Substitutions in a minibinder against a CHY-type domain-containing protein

The target was a CHY-type domain-containing protein, represented by a sequence that may be a single domain of it.

Target sequence: MDTNRTETDGRGITADDTGDSDRRTTRIPDTDGRFVVPLRGVAVDSETRCAHWDSPVDVVALRFGCCEAYYPCDACHDAVTNHEAEPWPRDRFDESAALCGRCRATLPARVFLDADDACPRCGVAFNPGCRAHVDRYFEV

Starting binder, a minibinder of 66 residues: SLSPEEQAEVYLRKLYKYGKKNPKKFFYYYDEFLKVLKTLEIEEHIAFTKEFRVLLEEVGLPGWKP

Predicted starting complex, target first:
């Protein structure tokens, strides 16, 4: 019996990532059409969770300096592109470089880095782990 | 020669070996693991990612995220 492919919104989203219709994998040069900014990744849901990190607080996508597109994580970048990841450059910290997956606000890098592990617009909690390894994503 | 799946298993064993004991080698083997994952079909990529998340719990790094 092969019923794990028929999950619906709200109840089965995390139970069967391989069959989740809300999850999309997008490779260059394409972008995920649900977002107004260029975004890619592996099994990305509508709030920017991905195959690699899909907890309730994994609701941030980050912009990489190499291609200026958004990815839920570095693993997503590496999986769906053909170039090396480059952190967001320090001299561009006034530019939008983070996307809140919940409210879809874009945030300047400086604003995101100064935030207290929550979206300054909607208040949703962000995974504090992004702060622990900030130098992988931003020139600091 | 190892298949991509076998290579992923080798890197998971390295990640388990180093855990929180050697953060530099843990990050190094995480990056090598990702390089192998990008060569896999999407279903295997996702499956190995789930194995890695279990590994994080087992080595005492449940909040680890690069």
């Amino acid at each position: 019996m092969d019923t794990n492919r028929t999950e619906t919104d709200g109840r089965g989203i995390t139970a069967d990532d391989t069959g989740d219709s809300d999850r999309r994998t997008t490779r260059i040069p394409d972008t995920d059409g649900r977002f107004v900014v260029p975004l890619r990744g592996v099994a990305v849901d509508s709030e920017t969770r991905c195959a690699h990190w899909d907890s309730p607080v994994d609701v941030v996508a980050l912009r990489f300096g190499c291609c200026e597109a958004y990815y839920p994580c570095d693993a997503c970048h590496d999986a769906v592109t053909n170039h090396e990841a480059e952190p967001w450059p320090r001299d561009r910290f006034d530019e939008s470089a983070a996307l809140c997956g919940r409210c879809r606000a874009t945030l300047p890098a400086r604003v995101f880095l100064d935030a207290d592990d929550a979206c300054p617009r909607c208040g949703v909690a962000f995974n504090p782990g992004c702060r622990a390894h900030v130098d992988r994503y931003f020139e600091v | 020669s190892l298949s991509p799946e076998e290579q992923a298993e080798v890197y998971l064993r390295k990640l388990y070996k180093y855990g929180k004991k050697n953060p530099k080698k843990f990050f190094y083997y995480y990056d090598e693991f990702l390089k192998v994952l990008k060569t896999l079909e999407i279903e295997e990529h996702i499956a190995f990612t789930k194995e890695f998340r279990v590994l994080l719990e087992e080595v005492g790094l449940p909040g680890w995220k690069p």

The site on the target combined loop residues, including V42, A51, H52, W53 and D58, with helical residues, including A75, D78, C130, H133 and R136. The starting binder met it with helix 2, helix 3 and its C-terminal loop. All structures and outcomes described here were computed, with predicted complexes judged at their interface, and none was measured. Every substitution was in the binder, and each mutant was made from, and compared with, the best design so far.

1. In Y30V+P66E, helix 2 lost a tyrosine that grazed target W53, D74, A75 and R136, and the C-terminus lost a proline that packed against target W53 and R136. The mutant ranked far lower than the starting design. No reliable complex was predicted. Removing both rings may have left target W53 poorly covered, but the substitutions could not be judged separately.

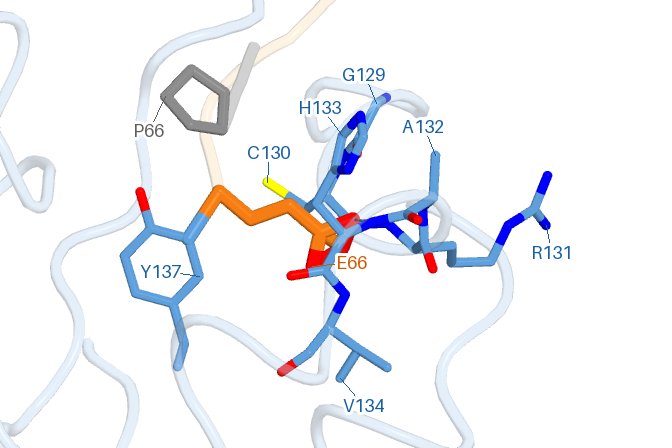
P66E near target C130, H133 and Y137, with the old side chain in gray, the new one in orange and target residues in blue. Here and below, any dashes link polar atoms that lie close in one sampled model; the text goes by what most predictions agree on, which may be fewer bonds.

2. Y30E+T49Q changed the same tyrosine along with T49, which lay against target H52 from helix 3. The pair was predicted to be highly damaging. The binder's placement became uncertain. A glutamate close to target D74 could be repelled, and glutamine may be too long for the threonine's place, although neither explanation was tested alone.

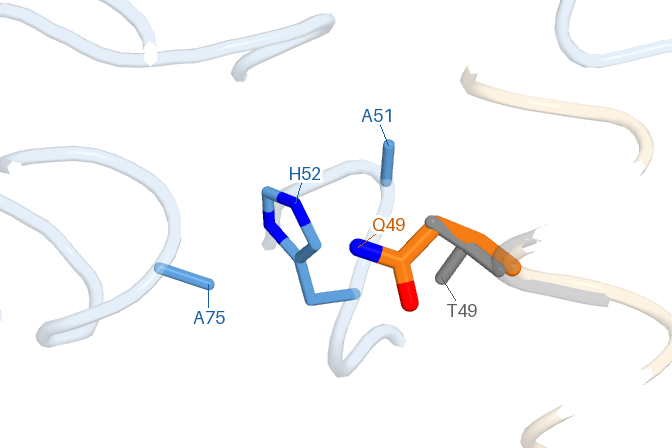
T49Q beside target A51, H52 and A75, with the mutant laid onto the earlier design's pose.

3. P66F replaced only the terminal proline that rested on target W53 and R136. It ranked lower. The phenylalanine packed against target Y137 instead, while binder G63 and K65 gained hydrogen bonds to target N127 and the backbone of target P72, and binder R53 packed on target H52. The larger ring apparently rearranged the tail, and the new contacts did not seem to make up for the proline's fit.

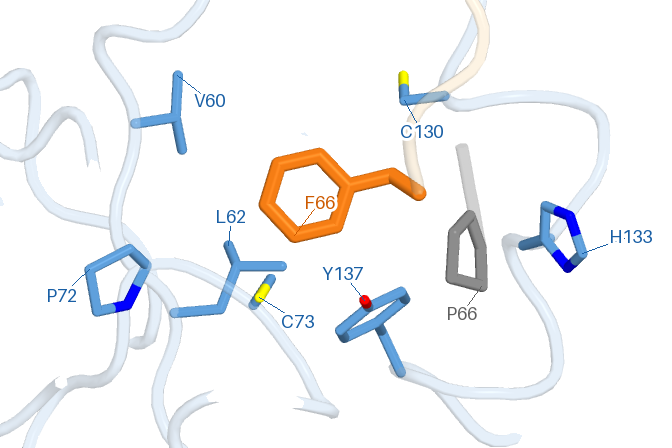
P66F among target P72, C130, H133 and Y137.

4. F27M+H45N altered F27 in helix 2, which packed on target H133 and R136, and H45 in helix 3, which both packed against and hydrogen-bonded to target H52. This mutant ranked much lower, with no dependable docking arrangement. Asparagine can form hydrogen bonds but lacks histidine's ring and reach, which could have mattered, though the methionine may also have contributed.

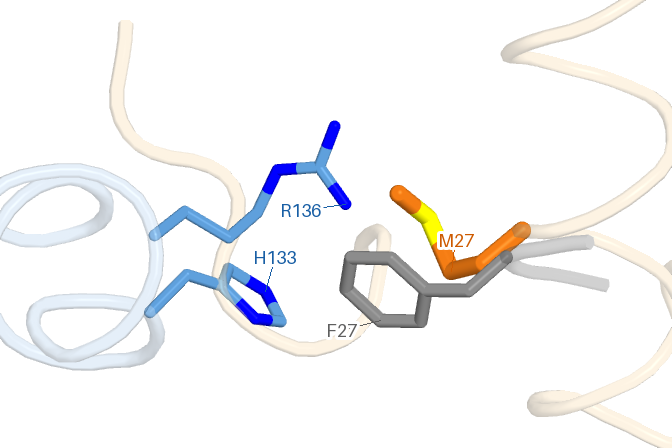
F27M next to target H133 and R136, with the mutant superimposed on the earlier design's pose.

5. L34V+K65Y combined a change at L34, in helix 2 against target A75, with one in the tail. There, K65 packed on target W53 and C130, formed a salt bridge with target D58 and hydrogen-bonded through its backbone to target H133. The prediction was severely damaging, and the complex was poorly defined. Tyrosine cannot supply the salt bridge, and valine is shorter than leucine and less suited to a helix, so either could have been responsible.

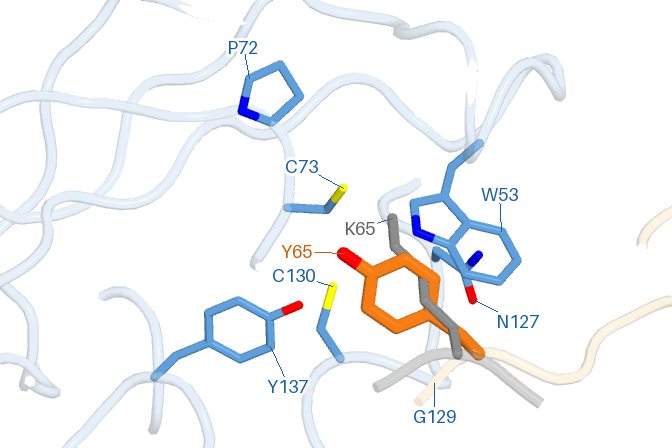
K65Y with target W53, P72, N127 and C130 nearby.

6. K50R+P66N exchanged a helix 3 lysine that had no consistent target contact, together with the proline on target W53 and R136. It fell far below the starting design in rank and gave no trustworthy pose. Because K50R kept the charge at a position without steady contacts, the loss of proline was the likelier cause, although this remained an inference.

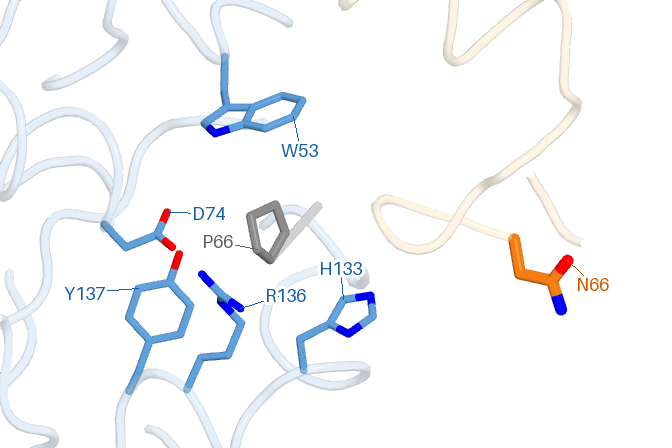
P66N near target W53, H133 and R136, with the mutant laid onto the earlier design's pose.

7. F52V+P66W shrank binder F52, a helix 3 residue in light contact with target W53, and enlarged the terminal proline beside it on that tryptophan. The combination was predicted to be strongly damaging. The binder had no well-defined position. Acidic, polar and aromatic replacements of P66 had now all appeared in lower-ranked mutants, suggesting a preference for its compact, rigid ring, though only P66F was tested alone.

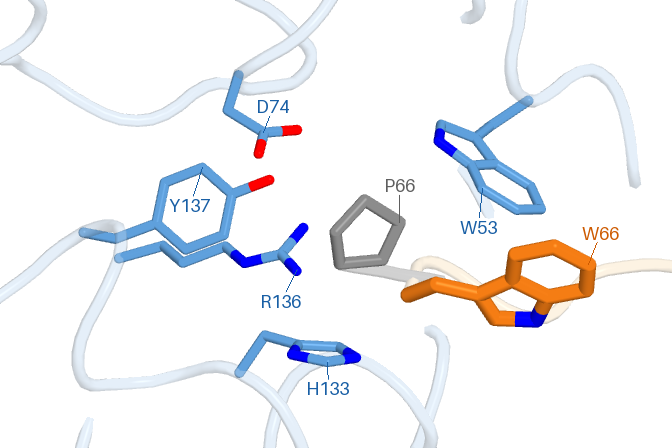
P66W near target W53, D74, R136 and Y137.

8. In F27L+K65Q, leucine replaced the ring against target H133 and R136, and glutamine replaced the lysine paired with target D58. The rank dropped sharply, and no convincing complex emerged. Like tyrosine, glutamine removed the positive charge at position 65, which offered a shared explanation, but both mutants carried a second substitution.

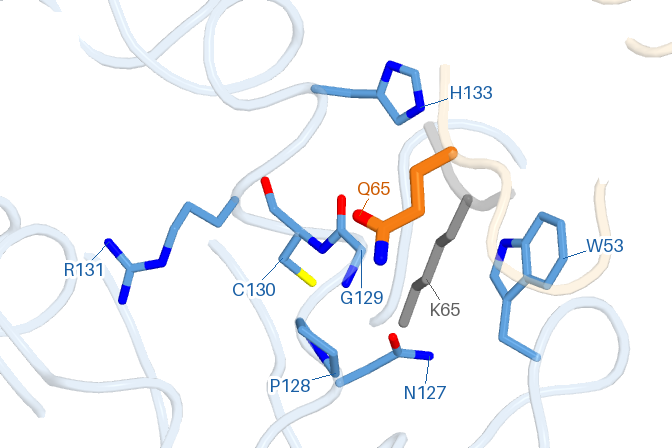
K65Q near target W53, N127, C130 and H133, with the mutant superimposed on the earlier design's pose.

9. L34M changed only the helix 2 leucine that packed on target A75. It was predicted to be advantageous and became the best design so far. The methionine merely brushed target H52 and A75, and binder L56 lost its packing on target W53. These contacts did not explain the gain, although an unbranched, flexible side chain may have been easier to accommodate.

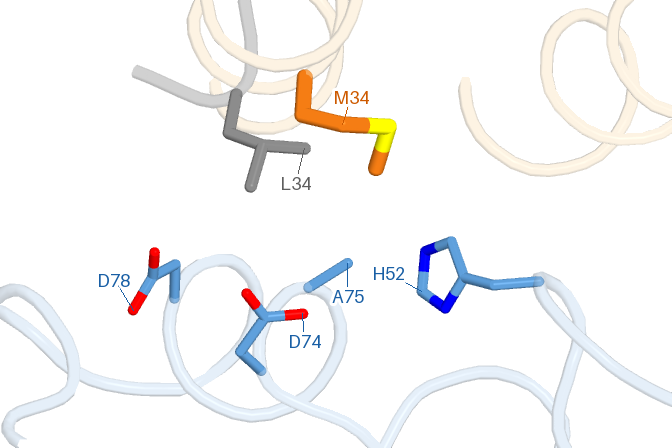
L34M beside target H52, D74, A75 and D78.

10. M34K+I42V replaced that lightly touching methionine and shortened I42, which packed from helix 3 on target T25 and V42. The mutant ranked higher, and both substitutions were carried forward. K34 packed on target D74 and A75 and formed salt bridges with target D74 and D78, while the new valine only grazed target T25 and R27. Binder K38 gained a hydrogen bond to the backbone of target D78 and binder H45 packed on target V42, but binder R53 lost a salt bridge to target D54. Pairing lysine with the acidic patch plausibly outweighed the like charges that now lay close together (K34 with target R136, binder D31 with target D74), although the valine's share was unknown.

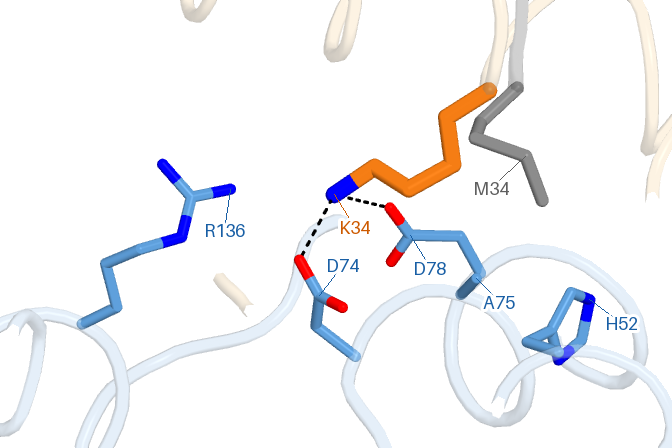
M34K with target D74, A75, D78 and R136.

11. F27D+G63D placed aspartates at F27, which packed on target H133 and R136, and at G63, a tail residue in marginal contact with target G129. The pair was predicted to be advantageous, giving a new best design so far. D27 hydrogen-bonded to target H133, whereas D63 still only skimmed target G129. Binder W64 gained packing on target H133 and binder P66 on target R136, while binder I46 lost contact with target A43. A small acidic residue may have suited this histidine and arginine surface and left room for the tail, but neither aspartate was tested alone.

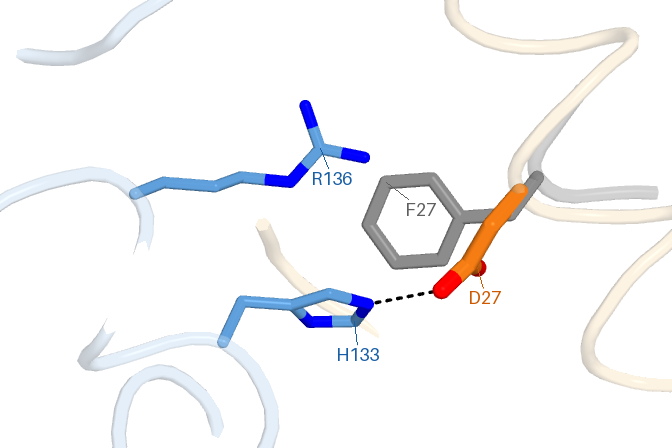
F27D beside target H133 and R136.

12. T49F+W64Y changed T49, which hydrogen-bonded to the backbone of target A51 and packed on target H52, and W64, which lay against target W53 and H133. The mutant ranked lower than the best design so far. F49 packed on target H52 and W53 but could not form the hydrogen bond, and Y64 retained only target H133. Binder K65 also lost its backbone hydrogen bond to target H133. Added packing by binder I46, R53 and P66 apparently did not offset these losses.

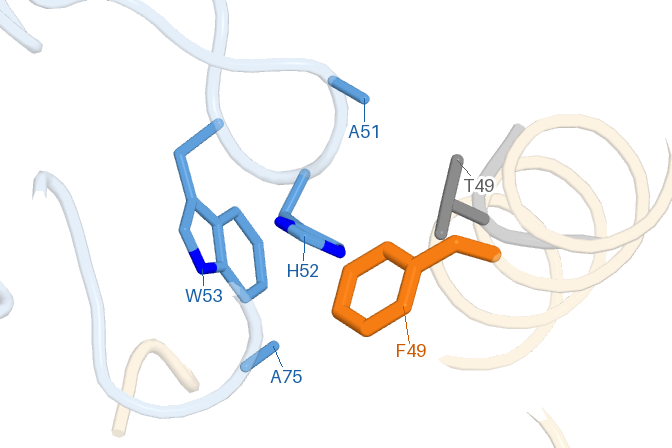
T49F near target A51, H52 and W53.

13. E44D+W64Y shortened a helix 3 glutamate with no regular target contact and again replaced the tryptophan touching target W53 and H133. It was predicted to be very damaging. D44 made no steady contact, and Y64 lacked packing on target W53. Binder P66 traded target D74 for H133, and binder Y30 lost its hydrogen bond to target D74. Aspartate favors helices less than glutamate does, which may have added to the cost, but the contacts did not explain the size of the drop.

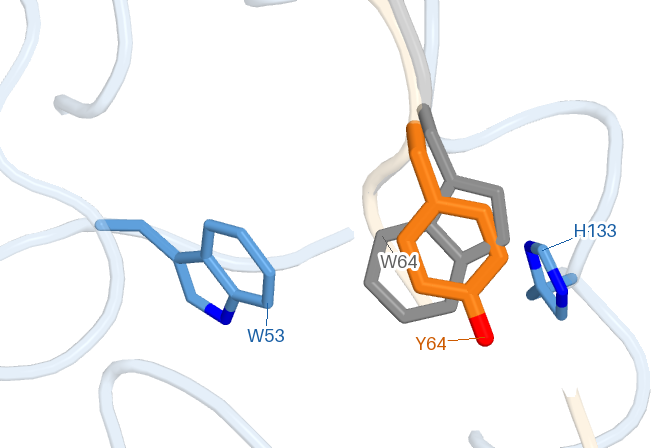
W64Y with target W53 and H133.

14. K34Q was a single substitution of the lysine that packed on target D74 and A75 and paired with target D74 and D78. It ranked far lower. Glutamine kept only the packing on target A75. Since a neutral side chain of fairly similar length could not stand in, the positive charge was probably what suited lysine to this patch, consistent with the earlier gain from M34K+I42V.

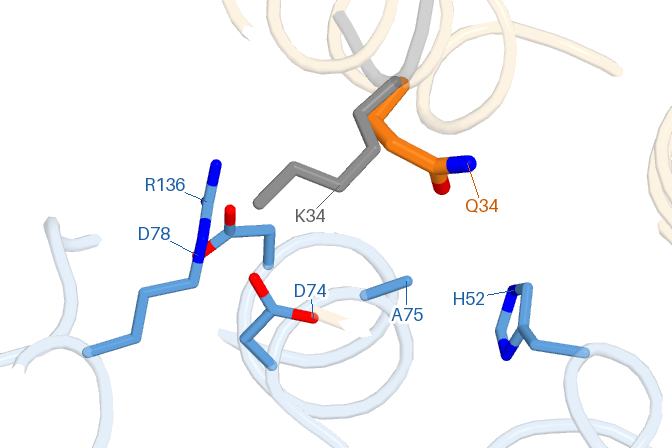
K34Q beside target D74, A75 and D78.

15. E41N+T49F altered a loop glutamate without lasting target contact and the threonine that engaged target A51 and H52. This combination was predicted to be severely damaging, and the binder could not be placed with confidence. Losing the threonine's hydroxyl was a possible factor, but T49F+W64Y had retained a defined pose, so phenylalanine alone did not readily explain the result.

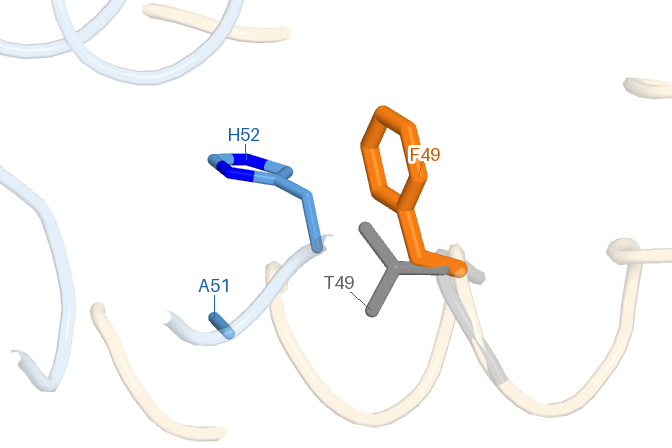
T49F next to target A51 and H52.

16. W64Y by itself replaced the tail tryptophan spanning target W53 and H133. It ranked lower. Tyrosine packed only on target H133, which binder P66 now also touched. Binder Y30 and P66 lost their contacts with target D74, and binder K65 lost its backbone hydrogen bond to target H133. This isolated a cost of the tyrosine, whose smaller ring probably could not bridge both target residues and let the tail shift.

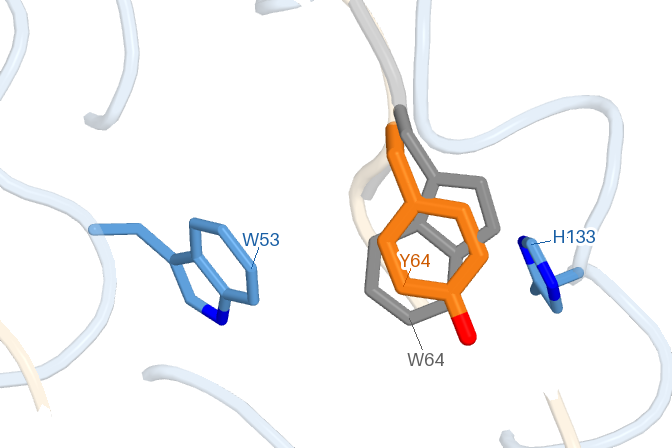
The single substitution W64Y beside target W53 and H133.

17. E41N+W64Y joined the change at the non-contacting loop glutamate to that of the tryptophan on target W53 and H133. The mutant was predicted to be damaging. N41 formed no steady contact. Y64 again missed target W53, and binder Y30 and P66 again lost target D74, although binder T49 gained packing on target A51. The resemblance to W64Y alone suggested that the tyrosine accounted for most of the decline.

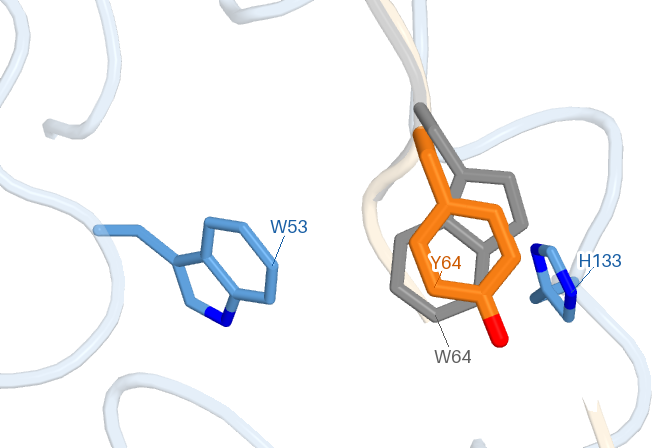
W64Y near target W53 and H133 in the E41N+W64Y mutant.

18. S1Q+W64Y changed the N-terminal serine, which had no stable target contact, and the same tryptophan lying on target W53 and H133. It ranked below the best design so far. Q1 made no steady contact either. Y64 kept only target H133, binder P66 gained that histidine, and binder Y30 and P66 lost target D74, once more pointing to the tyrosine.

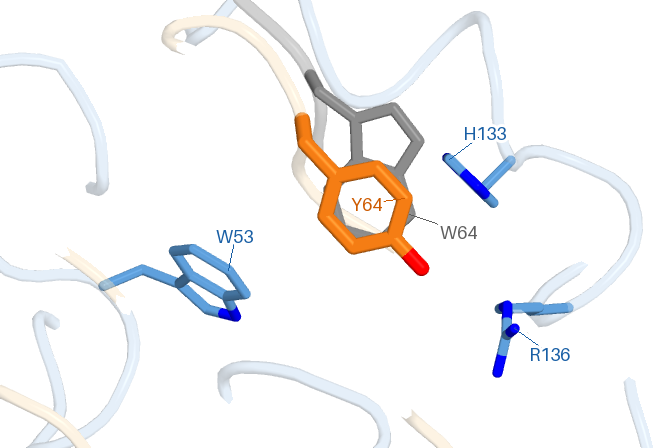
W64Y with target W53, H133 and R136.

The best design overall was mutant 11, which differed from the start by F27D+L34K+I42V+G63D. It ranked far higher than the starting design, and its interface was predicted with confidence.

Final sequence: SLSPEEQAEVYLRKLYKYGKKNPKKFDYYYDEFKKVLKTLEVEEHIAFTKEFRVLLEEVGLPDWKP

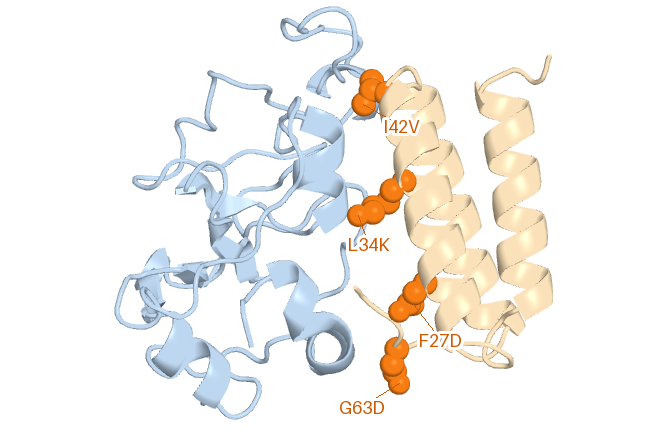
The whole final complex, with the target in pale blue, the binder in pale orange and the side chains that differ from the start as orange spheres.

For this target, the predictions favored a positively charged side chain at binder position 34, facing target D74 and D78, and a C-terminal tail resting on target W53. In that tail they favored tryptophan at 64, large enough to span target W53 and H133, and a compact proline at 66. Lysine at 65, paired with target D58, was also favored, though it was only changed in double mutants.

The rest of the modelled interface relied on binder Y30 hydrogen-bonding to target D74, D31 pairing with target R136, and K38 lying along target D78. Binder H45, T49 and R53 supplied hydrogen bonds to the target's A51–H52 loop, and F52 and L56 added nonpolar packing on target W53. A small acidic residue at 27 suited target H133, although its benefit was not separated from that of D63, nor was V42 assessed alone.

Single substitutions argued against glutamine at 34, tyrosine at 64 and phenylalanine at 66. With less certainty, the double mutants argued for avoiding changes to Y30, H45, T49, F52 and K65.